Side-chain edits in a minibinder against a DUF6985 protein

The surface this binder covers combines a helix and an adjoining loop, both bearing glutamates and tyrosines, with a neighbouring patch of strands and loops. It belongs to the target, a DUF6985 domain-containing protein from Oxalobacteraceae. Every structure and binding outcome here comes from computation, not measurement.

Target sequence: MFGLFKSRSYSDVHLGEFSLKNSYWRGRIVLDPNGEIPLALAGTRDAPDANALAEAYRLPASFPGWAPSIAQALFEHFEPYGEAIAAGEYPEAPDNVRDIKTPRDALSNSKLQFITVGRISGSMVTELGYVTEWDEEHTLGIRFHDGKFAELCGSTLRV

Starting minibinder, 64 residues: MNPFGVSYEEIKNMTAEELFEFLKERLTNREIIRFFIYMTKKGGEKEKEIFKKYFDYYKYYYYR

Structure prediction before any mutation:
């Protein structure tokens, strides 16, 4: 009976410990300057997908270079909110949201909450889960494929 | 009536599919987003309640 109530585990020499839950291998990754971020990797019952692991290994080196694409995607998502503020359609918008004028401002008013690496329509995709100051009801999924920005999902869930 | 010309009474009993068809016949994609922002941020409690779930669905499927 001992051990029947433990989740499956996977120990990775670079990324440390993962636990299997709901078909995802869950661990952590350290990104500069964000710190430790929850990471979920698709895989089988036995191990994370080798390609998902490979993408996760590349993240610390790749992530800083993604900042302009992330900032631009966040700012484009913000633009209808900025228009709504200007038109008086969002009267309770906080000052920090009203002051967003650039992609850098949008990024500065957002926070990376989690990362999921898995297949979407057959392609290995890294999805970065961002919460924002202008849309507190939704988490945004910023998706990268082959090291390049692919799309923003306007409402995603942590797996 | 809100600035988008869409009354709550017209739409309150629509399914999500009916609502999206109705809005797309009358508004651009940007105006639909603006309408949802308006209804969830400036609208009364009734408007906010109805539109939170539809906005979540619209953002997942149509706002990318």
């Amino acid at each position: 009976m001992f051990g029947l109530f433990k989740s499956r585990s996977y120990s990775d020499v670079h990324l440390g410990e993962f636990s299997l839950k709901n078909s995802y291998w869950r661990g952590r990754i350290v990104l500069d300057p964000n710190g430790e971020i929850p990471l979920a990797l698709a895989g089988t019952r036995d191990a994370p997908d080798a390609n998902a692991l490979a993408e996760a290994y590349r993240l610390p080196a790749s992530f800083p270079g993604w900042a302009p694409s992330i900032a631009q995607a966040l700012f484009e998502h913000f633009e209808p909110y900025g228009e709504a503020i200007a038109a008086g359609e969002y009267p309770e918008a906080p000052d920090n949201v009203r002051d967003i004028k650039t992609p850098r401002d949008a990024l500065s008013n957002s926070k990376l909450q989690f990362i999921t690496v898995g297949r979407i329509s057959g392609s290995m995709v890294t999805e970065l889960g961002y919460v924002t100051e202008w849309d507190e009801e939704h988490t945004l999924g910023i998706r990268f494929h082959d090291g390049k920005f692919a799309e923003l999902c306007g409402s995603t869930l942590r797996v | 009536m809100n600035p988008f010309g869409v009354s709550y009474e017209e739409i309150k009993n629509m399914t999500a599919e009916e609502l999206f068809e109705f809005l797309k016949e009358r508004l651009t994609n940007r105006e639909i987003i603006r309408f949802f922002i308006y209804m969830t941020k400036k609208g009364g409690e009734k408007e906010k309640e109805i539109f939170k779930k539809y906005f979540d669905y619209y953002k997942y499927y149509y706002y990318r």

Each round edits the parent sequence, meaning the best design so far, and is judged against it.

Does F4H/K42F/Y60P affect how the binder binds the target? It seems to: predicted binding weakens. In the parent sequence, Phe4, Lys42 and Tyr60 touch target Glu89, Pro91 and Cys153 respectively, but the variant cannot be placed reliably. Proline may disturb binder helix 4, though its effect is not isolated.

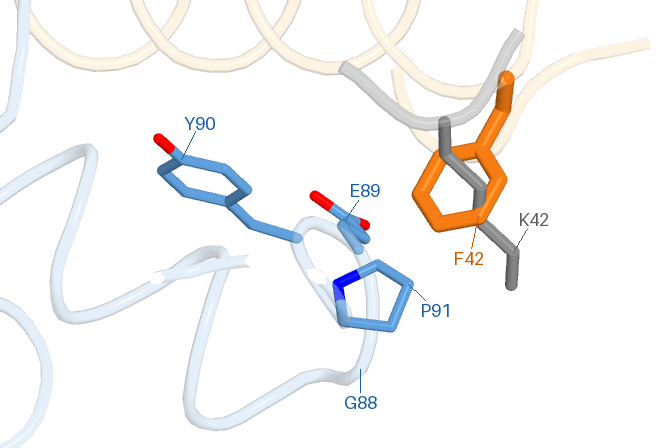
K42F near target Glu89 and Pro91, with the old side chain gray, the new one orange and target residues blue. Dashes in these pictures mark polar contacts in a single prediction; the discussion ignores those that don't recur across predictions.

Should we expect F4Y/R30Y to leave binding intact, or change it? Change it, much for the worse in the prediction. Binder Arg30, on helix 3, lies against target Pro80 and forms a salt bridge with Glu83. Tyrosine lacks that charge, which may be why no dependable complex emerges, although the loop edit beside target Glu89 could contribute.

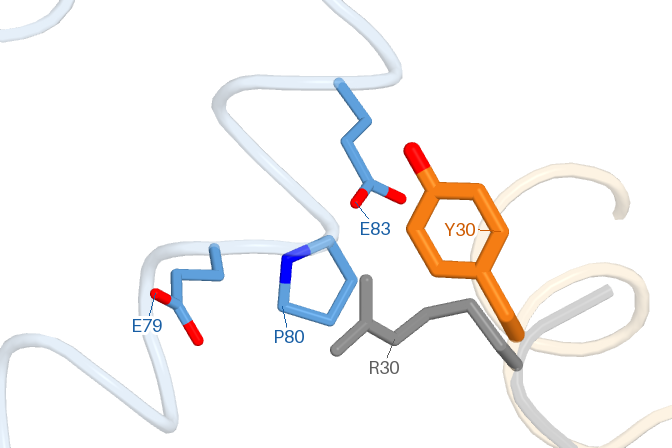
R30Y laid onto the earlier pose, beside target Glu79, Pro80 and Glu83.

Does the R30K/D56T/Y63Q variant bind more tightly than the parent sequence? No; modelled binding is far weaker. Besides the Arg30 salt bridge, the edits put at risk hydrogen bonds from binder Asp56 to target Ser155 and from binder Tyr63 to the backbone of target His77. The variant's placement is too uncertain to show which matters.

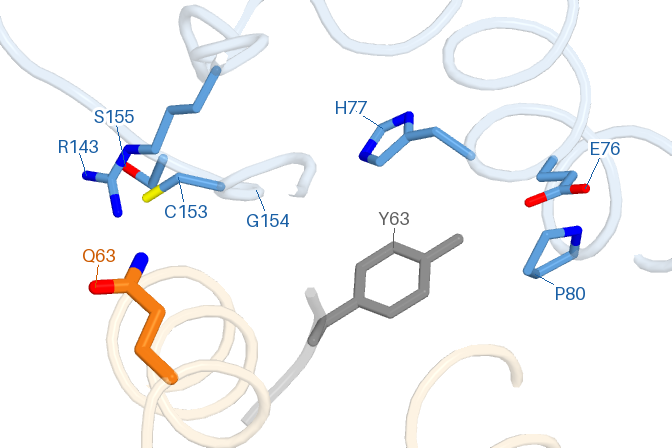
Y63Q laid onto the earlier pose, near target His77, Cys153 and Gly154.

Would P3H/R34K make a stronger or a weaker candidate? Much weaker, the prediction suggests, with no trustworthy binding arrangement. Binder Pro3 only grazes target Glu89, whereas binder Arg34, on helix 3, pairs with target Glu83 and Glu89. Lysine keeps the charge but may not span those carboxylates as arginine's broad tip does.

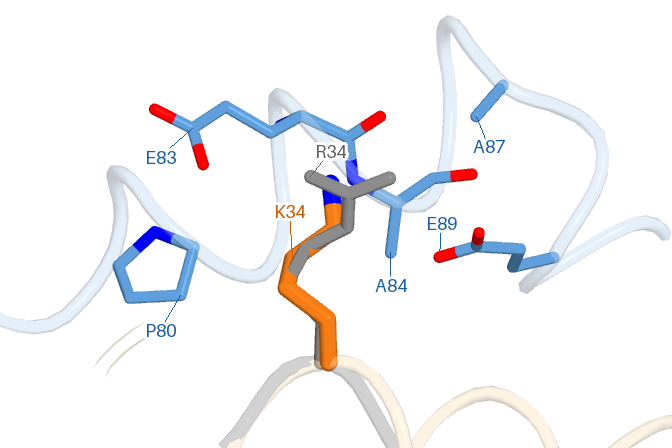
R34K laid onto the earlier pose, with target Glu83 and Glu89.

Does R30V/Y38R/K41E alter binding? It appears to: computed binding falls sharply, and the pose becomes uncertain. Valine cannot keep Arg30's salt bridge, and binder Tyr38 and Lys41, further along helix 3, normally rest against target Glu89 and Tyr90. Placing glutamate near this acidic loop plausibly adds repulsion.

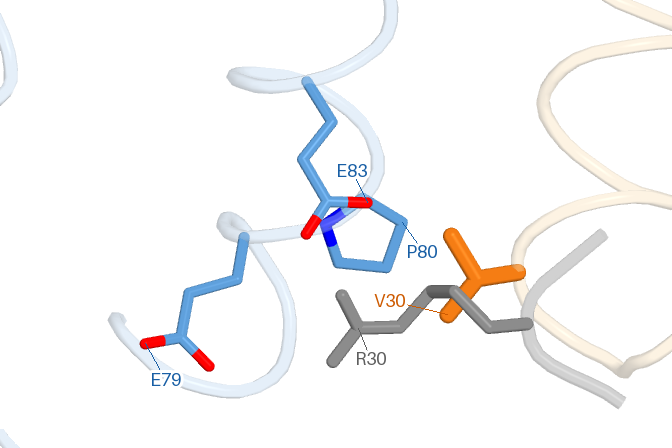
R30V laid onto the earlier pose, facing target Glu79, Pro80 and Glu83.

Is I33V/I37V/K41H likely to preserve binding or change it? Change it, with a large predicted loss. Binder Ile33 meets target Pro80, binder Ile37 nestles among target Pro80, Tyr81, Ala84 and Tyr90, and binder Lys41 also leans on that Tyr90. Shorter valines may underfill this nonpolar patch, but there is no reliable variant structure to confirm it.

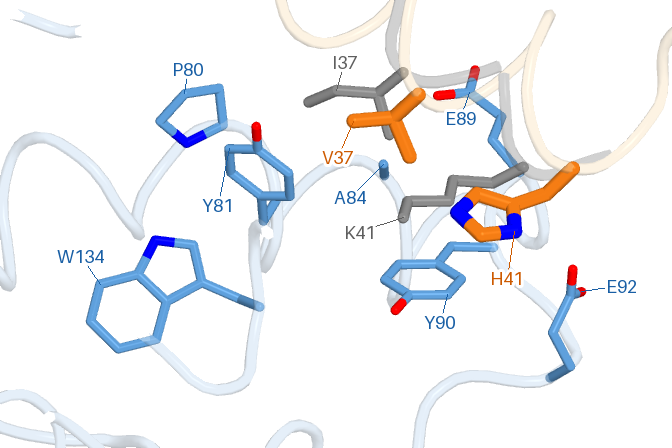
I37V/K41H near target Pro80, Tyr81, Ala84 and Tyr90.

Does K53E/K59M give tighter binding than the parent sequence, which is still the starting design? Yes, predicted binding is far tighter, and both helix 4 edits are carried forward. Binder residue 53 has no lasting target contact before or after. Binder Lys59 hydrogen-bonds to target His77 and Tyr81, pairs with Asp135 and touches His138, Gly154 and Ser155; Met59 keeps only the His138 contact.

Elsewhere, binder Arg30 gains a salt bridge to target Glu79 and binder Ile33 reaches target Tyr81, while some contacts lapse, including binder Asp56's hydrogen bond to target Ser155. The contacts alone do not explain so large a gain. Methionine may avoid the cost of burying a charge, but neither edit is tested alone.

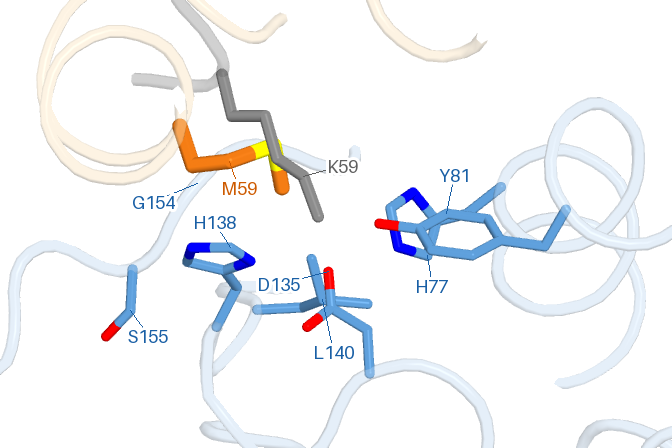
K59M among target His77, Tyr81, Asp135 and His138.

Would F55L/Y63F be a stronger or a weaker candidate? Far weaker, as modelled. Binder Leu55 still touches target His138, as Phe55 does. Binder Tyr63, in the terminal loop, hydrogen-bonds to target His77, lies against Leu152 and shares a backbone hydrogen bond with Gly154, whereas Phe63 merely brushes target Glu76. The recently gained contacts with target Glu79 and Tyr81 also disappear. The tyrosine hydroxyl may anchor this end, though the smaller residue 55 could share the blame.

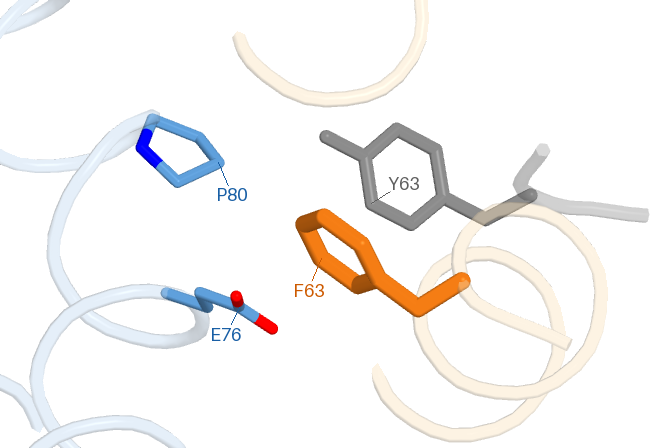
Y63F near target Glu76 and Pro80, with the old binder laid onto the new pose.

Does R30V/I33M/R64E make a difference to binding? Apparently so: predicted binding drops steeply, leaving no credible pose. Glutamate at binder position 64 might relieve Arg64's repulsion from target Arg143. Any such benefit seems outweighed by losing Arg30's salt bridges to target Glu79 and Glu83, or by reshaping Ile33's fit against target Pro80 and Tyr81.

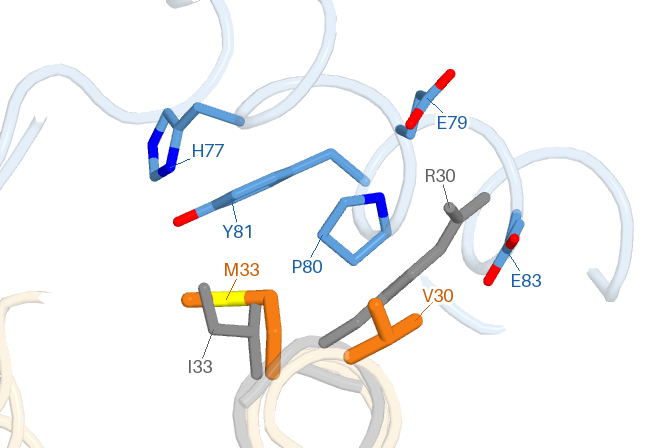
R30V/I33M laid onto the earlier pose, by target Glu79, Pro80, Tyr81 and Glu83.

Should E25A/F51Y/F55W leave binding intact, or change it? Change it, for the better according to the prediction, so all three edits join the parent sequence. Binder positions 25 and 51 make no persistent target contact in either form. Binder Trp55 keeps the contact with target His138 and adds Tyr81, while binder Met59 and Tyr63 settle against target Gly154. The larger ring probably fills the space better, although indirect help from the other edits is possible.

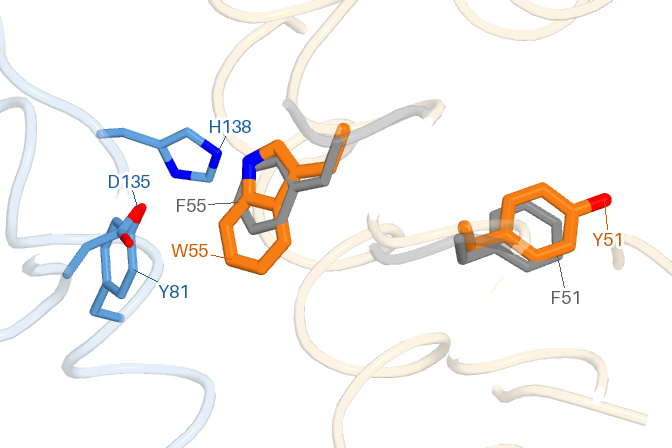
F51Y/F55W with target Tyr81, Asp135 and His138.

Does the P3K/N29K/K42N variant bind more tightly than the parent sequence? Yes, it is predicted to, and these edits are kept. Where Pro3 hardly reaches target Glu89, binder Lys3 forms a salt bridge with it. Binder Asn42 retains Lys42's contact with that glutamate and adds a hydrogen bond to its backbone, while binder position 29 stays without a steady partner. A firmer hold on target Glu89 is a reasonable explanation.

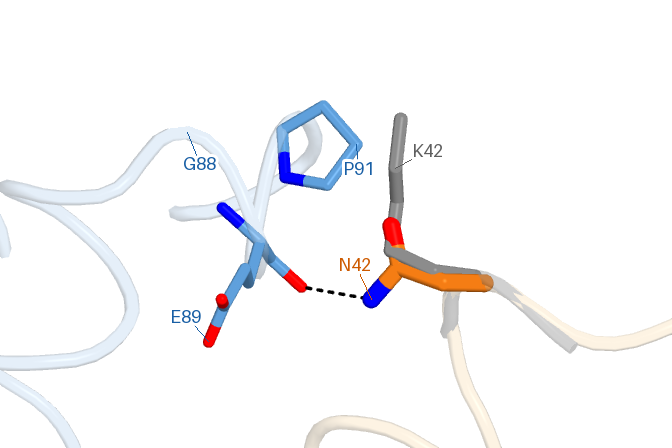
K42N beside target Gly88, Glu89 and Pro91.

Would R34Q/K52D/R64M strengthen or weaken the candidate? Weaken it greatly, by prediction, and its placement becomes unreliable. Glutamine cannot reproduce binder Arg34's salt bridges to target Glu83 and Glu89. Binder Arg64 now pairs with target Glu151, which methionine cannot do either, while binder Lys52 has no steady contact. Either lost arginine could matter.

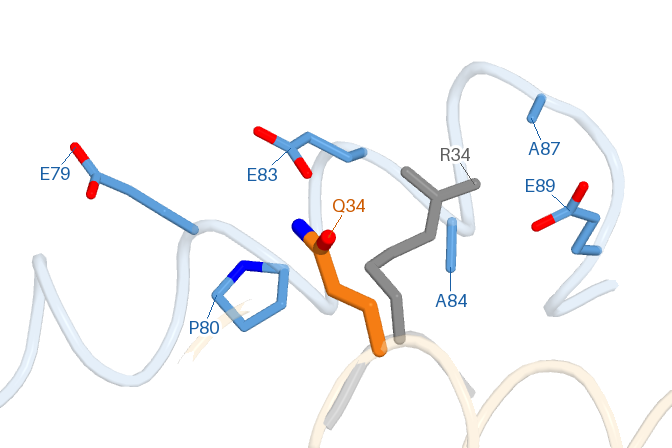
R34Q laid onto the earlier pose, near target Glu83, Ala84 and Glu89.

Does R34L/W55M/R64K affect binding? It seems to: computed binding is much weaker, with no convincing complex. Binder position 64 stays positive this time, but Leu34 offers the target's glutamates no charge, and Met55 lacks the ring that covers target Tyr81 and His138. Those two edits are the likelier causes.

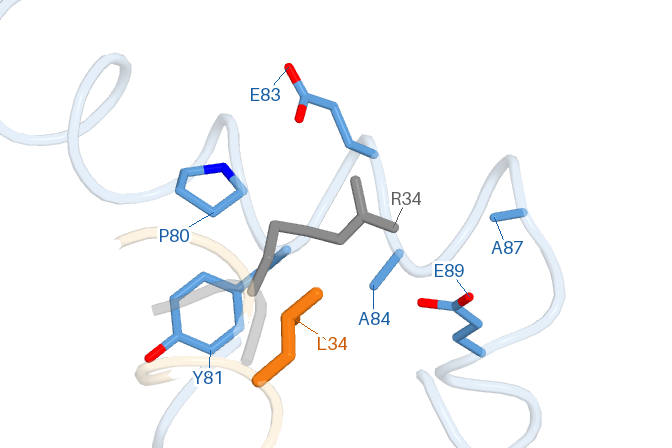
R34L near target Pro80, Glu83 and Glu89.

Should we expect N42A/D56E to change binding? No, predicted binding stays about the same, and the parent sequence is retained. Binder Ala42 still hydrogen-bonds to the backbone of target Glu89, using its own backbone. Binder Asp56 bonds to target His138 but sits near the like-charged Glu137; Glu56 instead pairs with target Arg158. Meanwhile binder Lys41 loses a salt bridge to target Glu92, so gains and losses may cancel.

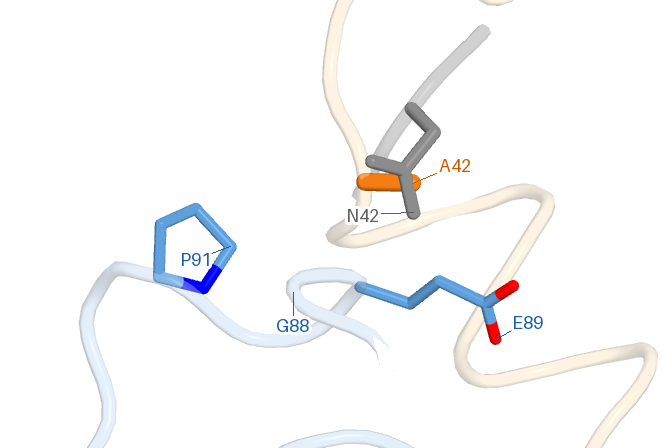
N42A beside target Gly88, Glu89 and Pro91.

Does the G44P/Y60L variant bind more tightly than the parent sequence? No, modelled binding is essentially unchanged, and neither edit is kept. Binder loop position 44 has no steady target contact either way. Binder Leu60 still touches target Thr156 but loses Tyr60's hydrogen bond to its backbone, suggesting that this bond adds little.

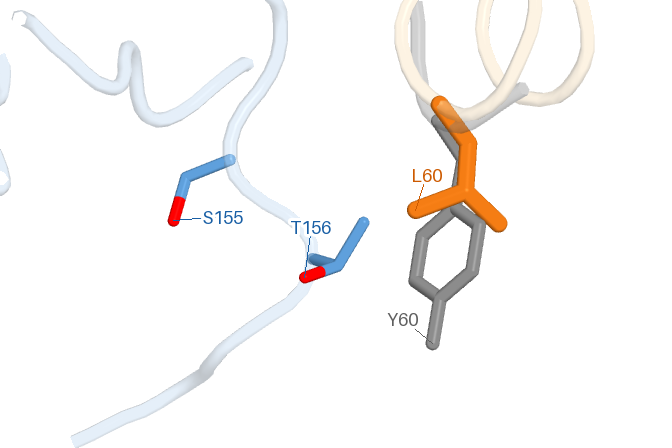
Y60L next to target Ser155 and Thr156.

Would K24E/Y60L be a stronger or a weaker candidate? Neither; it is predicted to be about equivalent, and the parent sequence stands. The charge reversal on binder helix 2 involves no lasting target contact, and binder Leu60 again rests on target Thr156. Seeing this with a different companion edit supports the idea that position 60 tolerates leucine.

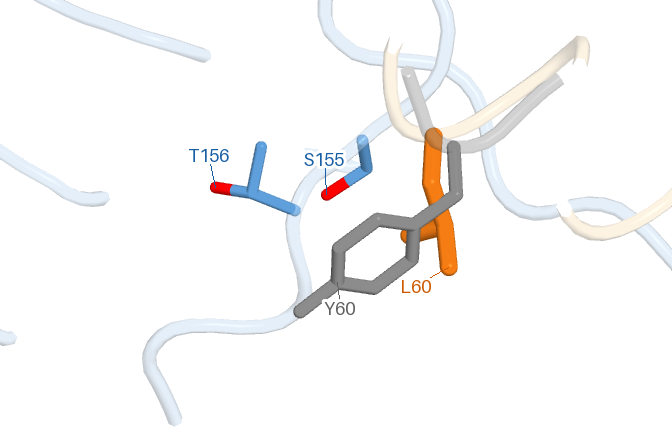
Y60L with target Ser155 and Thr156.

The best design overall carries P3K/E25A/N29K/K42N/F51Y/K53E/F55W/K59M. It is predicted to bind far better than the start, with a confidently modelled interface.

Final sequence: MNKFGVSYEEIKNMTAEELFEFLKARLTKREIIRFFIYMTKNGGEKEKEIYKEYWDYYMYYYYR

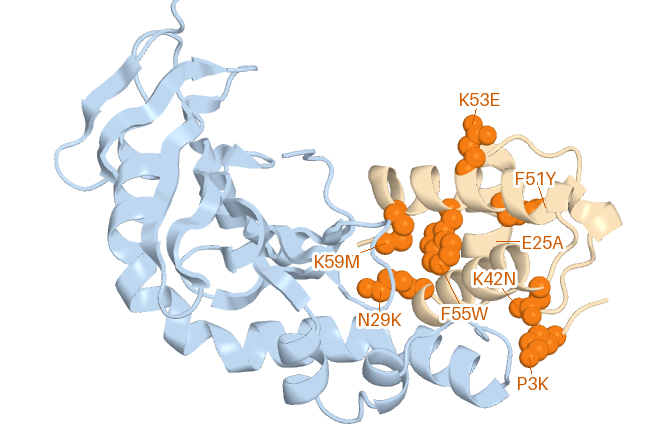
The whole final complex, with the target pale blue, the binder pale orange and side chains that differ from the start as orange spheres.

The predictions favor a binder that meets the target's acidic helix and loop with positive charges: Arg30 for target Glu79 and Glu83, Arg34 for target Glu83 and Glu89, Lys3 for target Glu89, and Lys41 for target Glu92. Among these, nonpolar Ile33 and Ile37 cover target Pro80, Tyr81 and Ala84. On the neighbouring patch, they favor a large aromatic at binder position 55 and uncharged methionine at 59, both against target His138, with tyrosine at 63 bonding to target His77.

Binder positions 42, 56 and 60 look more forgiving, accepting alanine, glutamate and leucine respectively. The predictions argue against replacing binder Arg30 or Arg34, even with lysine, shrinking the nonpolar contacts, removing the hydroxyl at 63, or placing an acid at 41 or proline at 60. Because every round combines edits, each of these single-position preferences remains an inference.